Side-chain swaps in a minibinder against prefoldin subunit 4

The target was prefoldin subunit 4 from Chloropicon: MPSAPNAPQVTKEDQDQINAFGRLNNHYHEIQGKIKAKKKYSEDLEDASNELMLADGDIVKYSYGFVFVHMSEDTAEEKLTAAQEEVDQDITALEGELQDIRKNMDGLKTTLYSKFGNTINLEEE

The starting design was an 85-residue minibinder: SDSDSDEDEEEQRRFIAQLILLKIILEVLAEKSKSGELSEEGKEAAREAKEALQRPPEPGPDYDKAKAMQAAAKKMIDAILAANS

Predicted starting complex, target first:
Amino acid sequence: MPSAPNAPQVTKEDQDQINAFGRLNNHYHEIQGKIKAKKKYSEDLEDASNELMLADGDIVKYSYGFVFVHMSEDTAEEKLTAAQEEVDQDITALEGELQDIRKNMDGLKTTLYSKFGNTINLEEE
Amino acid sequence: SDSDSDEDEEEQRRFIAQLILLKIILEVLAEKSKSGELSEEGKEAAREAKEALQRPPEPGPDYDKAKAMQAAAKKMIDAILAANS
Repeated sequence: MPSAPNAPQVTKEDQDQINAFGRLNNHYHEIQGKIKAKKKYSEDLEDASNELMLADGDIVKYSYGFVFVHMSEDTAEEKLTAAQEEVDQDITALEGELQDIRKNMDGLKTTLYSKFGNTINLEEE
Repeated sequence: SDSDSDEDEEEQRRFIAQLILLKIILEVLAEKSKSGELSEEGKEAAREAKEALQRPPEPGPDYDKAKAMQAAAKKMIDAILAANS
């Protein structure tokens, strides 16, 4: 596209970088959503742990009409602990992905703003 | 009004937590069934869980989620009982 002689011109590579920033921004928000869902599941697992402690090794009555069955508490605790550890590992991995996306977006911001200054606005919301 | 809504949300969270715990219990029973270590207590627990799941979930914003969780639990129970009958 033609521009004033003293203004920087947008190349194909510049347009590709602008488009890449947009895709990274969408991916950033997608990963944030996954983290939020995993944190909610972690809360649900904590609530399930509280239910296990209330069972005291026997039957717990619920207003919705089902009953906890008797089982080995050690086995249930082991499985619940493993699920909690897995979701924590998943959250940590997703937070690492989010950090990597942030670094790539910041690099593109630096490159594009260094060339174009205030003539562009890279939207991140 | 708003305090009634807060109590309903707490009841739904507890109900979901109870279904998650039931799922974990059924996973333990299924593992014991596969290894041939499912006791008669474990088989009776599976039968009691199946009976308890015959009641529908309470209506509300998480009805579809709870219904799907109950259906998945029923399938696990049926597999456990079929393998050990």

The target site combined nonpolar residues, including A48, L52, F66, M71 and L80, with acidic D44, D47 and E51 and basic K40 and K79. The binder's first helix made most of the contacts, while its second reached target F66 and its third approached target K40. All structures and binding outcomes described here were computed predictions, not measurements. Each candidate was made from the working design, the best found up to that point.

Candidate 1. Q18M+E27F changed two first-helix residues: Q18 rested against target E51, and E27 grazed target K79. The pair came out behind in the prediction. No reliable binding arrangement emerged, so contacts could not show which nonpolar replacement was responsible.

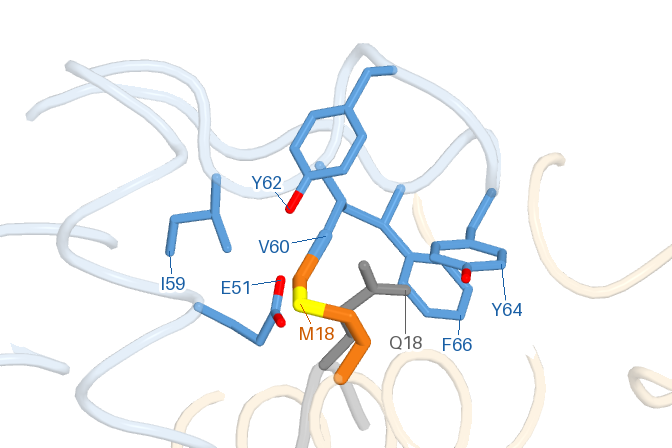
Q18M is shown near target E51, Y64 and F66, with the old side chain gray, the new one orange and target residues blue. Each close-up shows one of several predicted models, with close polar atoms joined by dashes; the text counts only contacts that most of the models share.

Candidate 2. In E31Q+A52E, the original E31 formed a salt bridge with target K79, and A52, on the second helix, lay against target F66. The prediction was about level, and the working design stayed. Q31 lost the bridge, while E52 met target Y64 and binder F15 left it. The bridge may have been dispensable, or its loss offset.

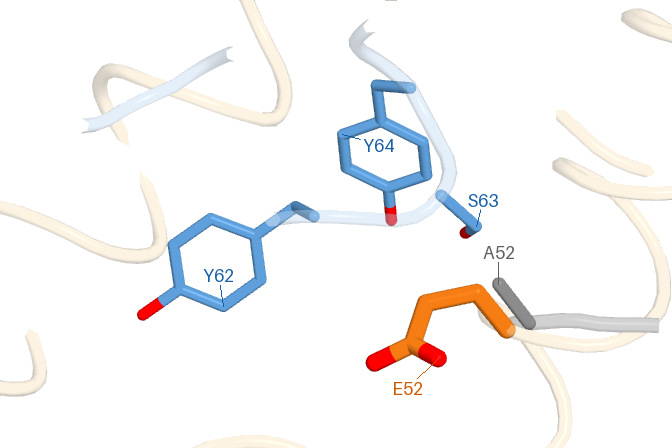
A52E is shown beside target Y62, S63 and Y64, with the old binder overlaid on the new pose.

Candidate 3. F15E+L21R+E27M replaced F15, which contacted target Y64 and F66, L21, which met target L52, and E27, at the edge of target K79. This candidate fell behind and could not be placed with confidence. Putting charges into two hydrophobic contacts was a plausible cause, though neither was tested alone.

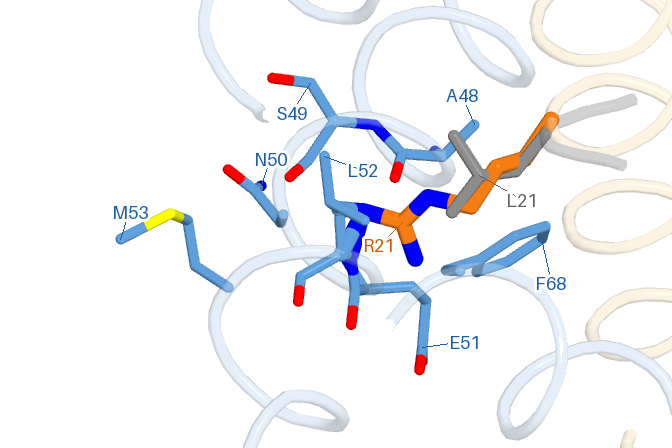
L21R is shown with target A48, E51, L52 and F68.

Candidate 4. A17V+L53Y enlarged A17, which sat against target D47, and second-helix L53, which brushed target F66. The prediction put it behind. There was no dependable pose to inspect, but branched valine may have needed more room than alanine's position offered.

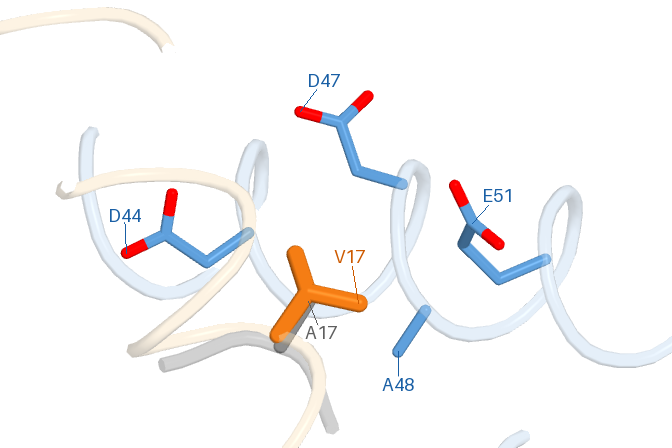
A17V is shown with target D44, D47, A48 and E51.

Candidate 5. E31D+K65R kept the charges of E31, paired with target K79, and third-helix K65, close to the likewise positive target K40. It came out ahead in the prediction and became the working design. D31 retained the salt bridge. R65, still near the charge of target K40, packed against that residue and bridged to target D44, perhaps helped by arginine's longer reach. Binder I16, L21 and L53 also gained contacts with target D44, A48 and Y64, respectively. Neither swap could be credited alone.

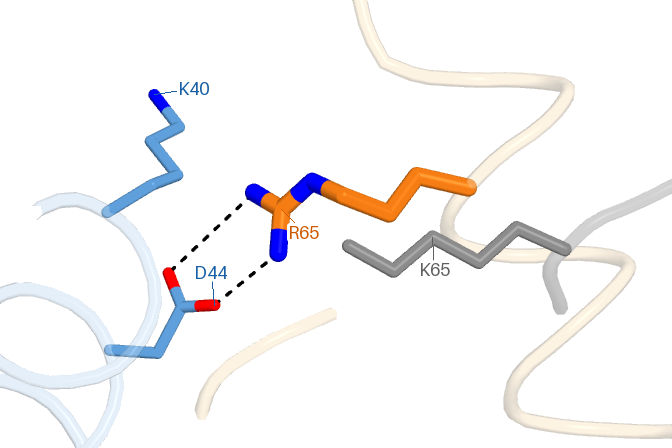
K65R is shown with target K40 and D44.

Candidate 6. A17K+A52V+L53W added bulk at A17, now nestled among target D47, A48 and E51, at A52, against target Y64 and F66, and at L53, against target Y64. It finished far behind, with no trustworthy pose. Lysine's charge complemented the nearby acids, so crowding at one or more positions seemed the likelier problem.

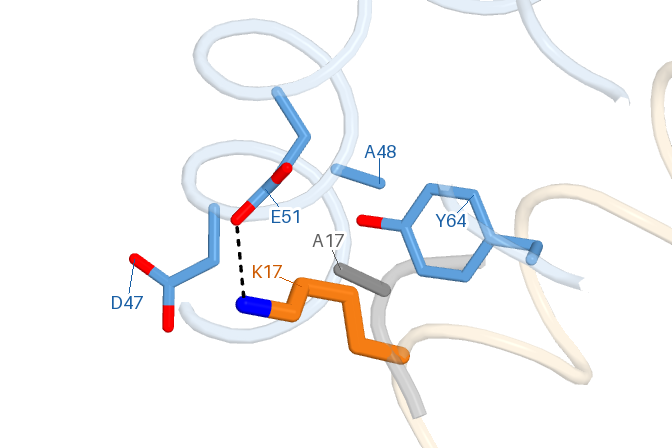
A17K is shown with target D47, A48, E51 and Y64.

Candidate 7. A17T+D31S+E48M altered the same alanine, the aspartate bridging to target K79, and second-helix E48, which skimmed target F66. The combination came out behind. T17 kept alanine's partners, M48 reached target V67 and binder R55 met target Y64, but S31 had no lasting contact. Since candidate 2 had tolerated losing that bridge, a tight fit for threonine may have contributed.

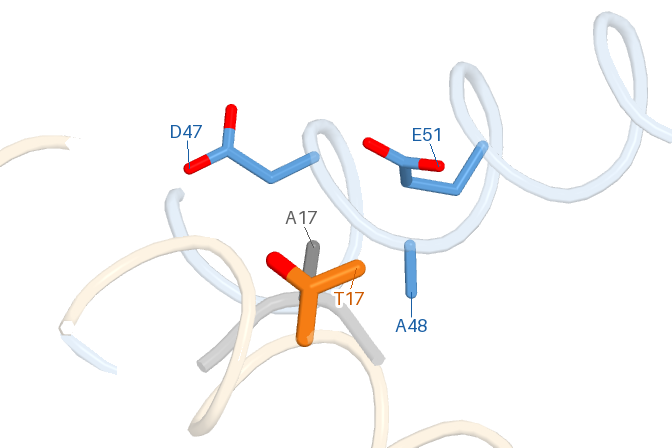
A17T is shown with target D47, A48 and E51.

Candidate 8. Before Q18R+L21F+R55A, Q18 hydrogen-bonded to target S63, L21 lay against target A48, E51 and L52, and loop residue R55 just reached target S63. The prediction placed this candidate far behind and gave no reliable complex. Larger side chains midway along the first helix may have obstructed its approach, although the swaps could not be separated.

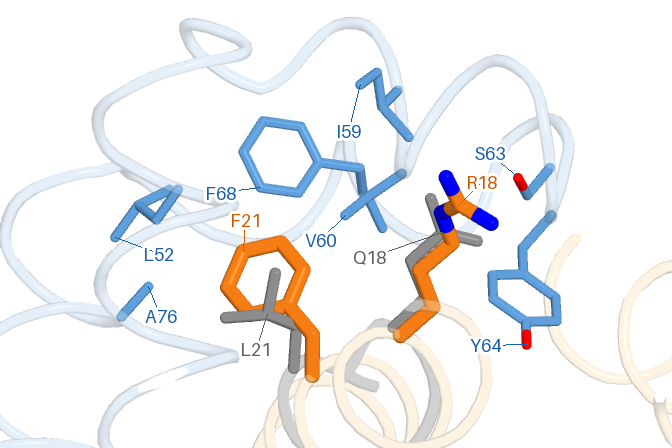
L21F and Q18R are shown with target L52, S63, Y64 and F68.

Candidate 9. S35K changed a first-helix serine that had no stable target contact. It came out about even and was not kept. Lysine found no partner either, suggesting that the position lay outside the interface.

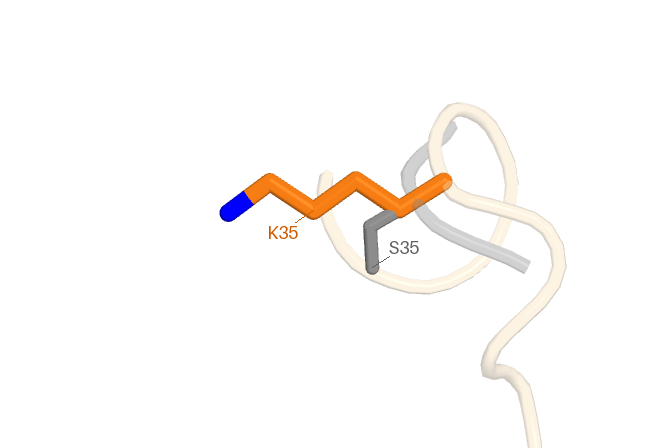
S35K is shown with the old binder overlaid on the new pose and no target residue close enough to draw.

Candidate 10. A49E replaced a second-helix alanine lightly touching target V67. This single swap came out behind in the prediction. Glutamate only grazed target Y62, S63 and F66, and the binder shifted. Its L26, L29 and A46 gained target F66, but its A52 and L53 left target Y64, and its D62 lost a salt bridge to target K40. The longer, charged side chain probably fitted poorly against this nonpolar patch.

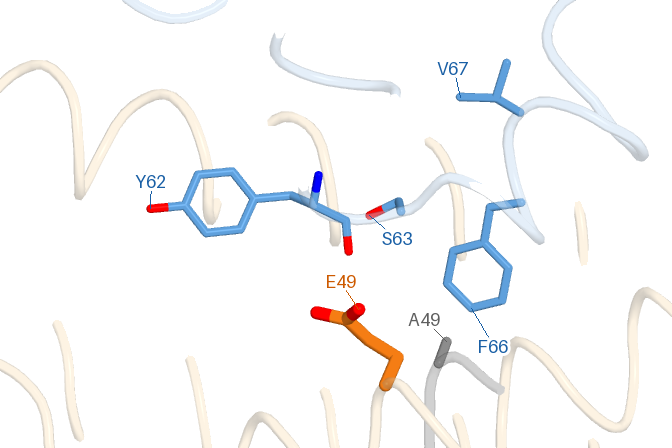
A49E is shown with target Y62, S63, F66 and V67.

Candidate 11. Q18H+I25G+A52L changed Q18, hydrogen-bonded to target S63, first-helix I25, against target M71, and A52, against target Y64 and F66. The trio came out ahead and was carried forward. H18 hydrogen-bonded to target E51 and packed against it, V60 and Y64. Binder L52 met target Y64 and binder L22 gained target V67, while G25 merely brushed target V67, F68 and M71. Histidine's polar ring may have suited its mixed surroundings, and glycine may have made room, but their shares were unresolved.

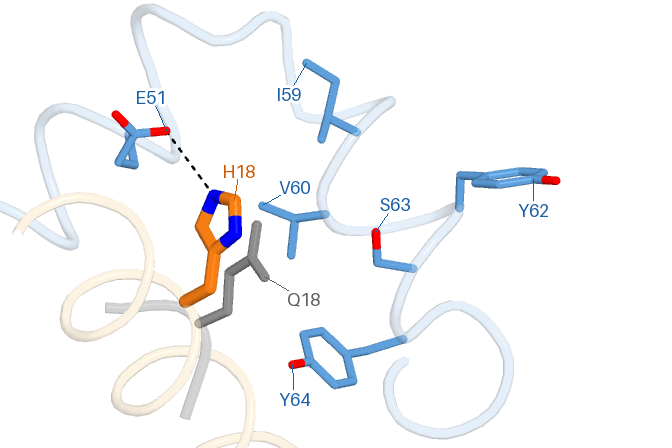
Q18H is shown with target E51, V60, S63 and Y64.

Candidate 12. L29I+D62M exchanged first-helix L29, which touched target V67, and loop residue D62, which bridged to target K40. The pair trailed the working design in the prediction. Neither new residue held a steady contact: methionine lacked the charge, and isoleucine's different branching probably shortened its reach.

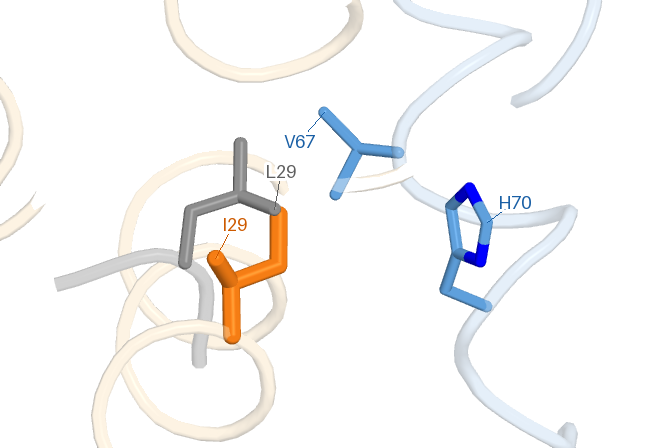
L29I is shown with target V67 and H70.

Candidate 13. R13E+A45L+E48K involved first-helix R13, salt-bridged to target D47, second-helix A45, against target F66 and V67, and E48, against target F66. It came out behind. E13 faced the like charge of target D47, L45 kept only target V67, and K48 had no stable partner. The pose shifted, bringing binder R14 to target Y62 and binder H18 to target F66. Repulsion at position 13 and bulk at 45 were both plausible causes.

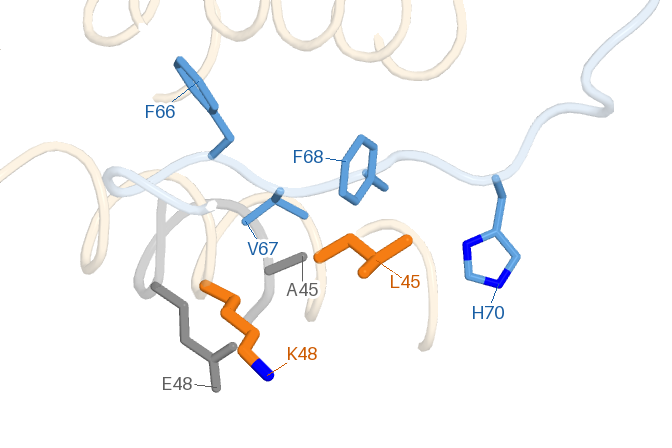
A45L and E48K are shown with target F66, V67, F68 and H70.

Candidate 14. I24F replaced a first-helix isoleucine lying against target M71, K79 and L80. The prediction put it ahead, and it became the working design. F24 kept the same partners, and binder E27 gained a salt bridge to target K79. The broad ring probably covered the methionine, leucine and lysine's hydrocarbon stem more fully.

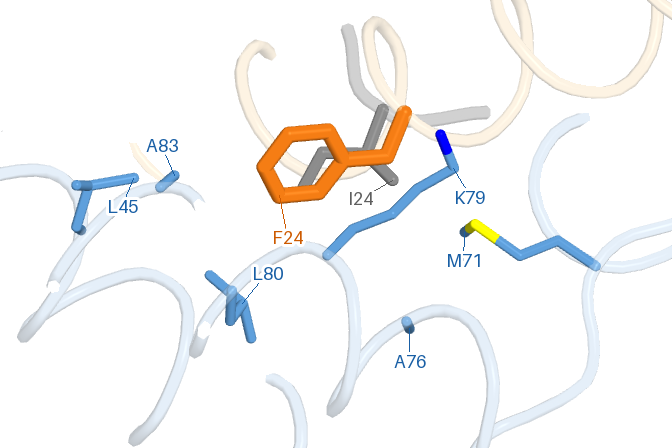
I24F is shown with target L45, M71, K79 and L80.

Candidate 15. E48K alone reversed the charge of a residue that now barely reached target F66. The result was about level, and the swap was not retained. K48 leaned on target F66 without evident benefit, hinting that the other swaps had mattered more in candidate 13.

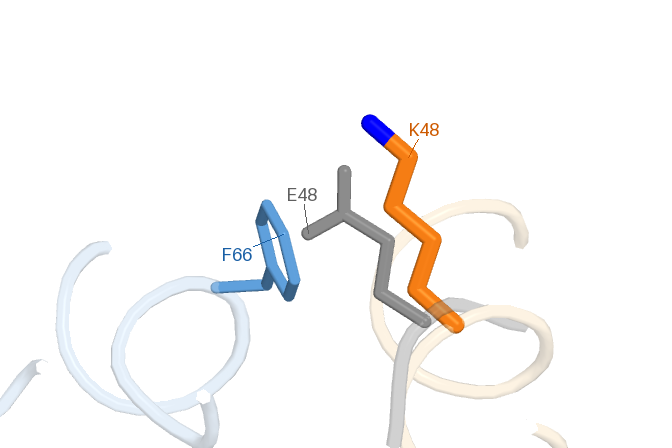
E48K is shown with target F66.

Candidate 16. I20V shortened a first-helix side chain that contacted target D44, L45 and A48. It came out roughly even, leaving the working design unchanged. Valine kept only target A48, so the other contacts apparently added little to predicted binding.

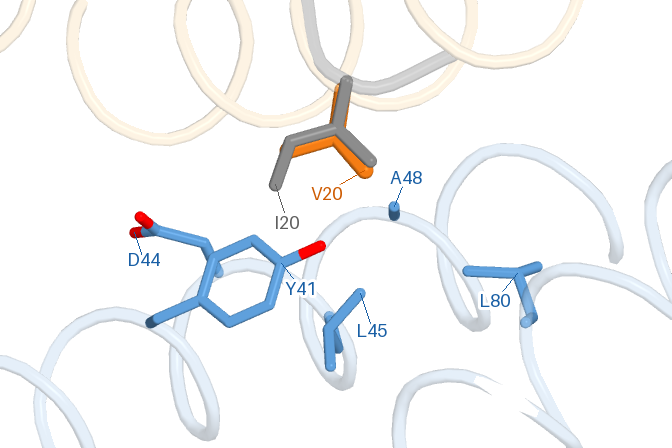
I20V is shown with target D44, L45 and A48.

The best design overall was candidate 14, which carried Q18H+I24F+I25G+E31D+A52L+K65R and came out far ahead of the start, with a confidently predicted interface: SDSDSDEDEEEQRRFIAHLILLKFGLEVLADKSKSGELSEEGKEAAREAKELLQRPPEPGPDYDRAKAMQAAAKKMIDAILAANS

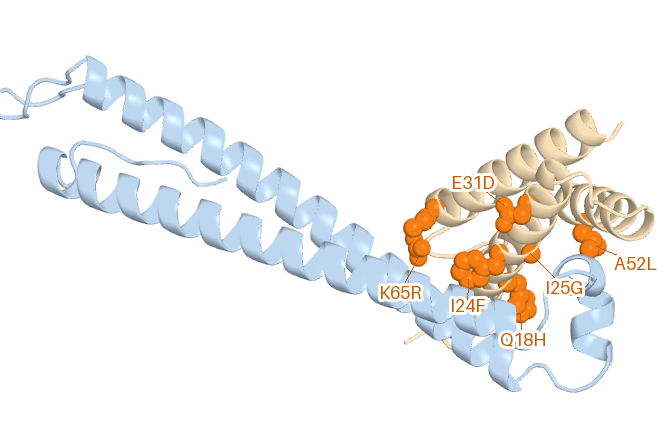
The final complex is shown with the target pale blue, the binder pale orange and the side chains changed from the start as orange spheres.

The predictions favored a first helix with a hydrophobic face: I20 and L21 against target A48, L22 against target F66 and V67, and an aromatic residue at 24 against target M71, K79 and L80. Phenylalanine there was the only gain isolated by a single swap. Histidine at 18, beside target E51 and Y64, was favored together with glycine at 25 and leucine at 52. In the final model, binder A45, A49 and L52 covered target F66, while binder V28, L29, K32, S39 and G42 surrounded target H70, the last two through hydrogen bonds.

Around this core, the favored design matched charges: binder R13, R14 and R65 paired with target D47, E51 and D44, and binder E27 and D62 with target K79 and K40. Valine at 20 and lysine at 35 or 48 were tolerated. The clearest swap to avoid was glutamate at 49. On evidence from combined swaps only, the predictions also disfavored enlarging A17, putting charge or bulk at 21, placing aromatic rings at 53, and giving up the charge pairs at 13 and 62.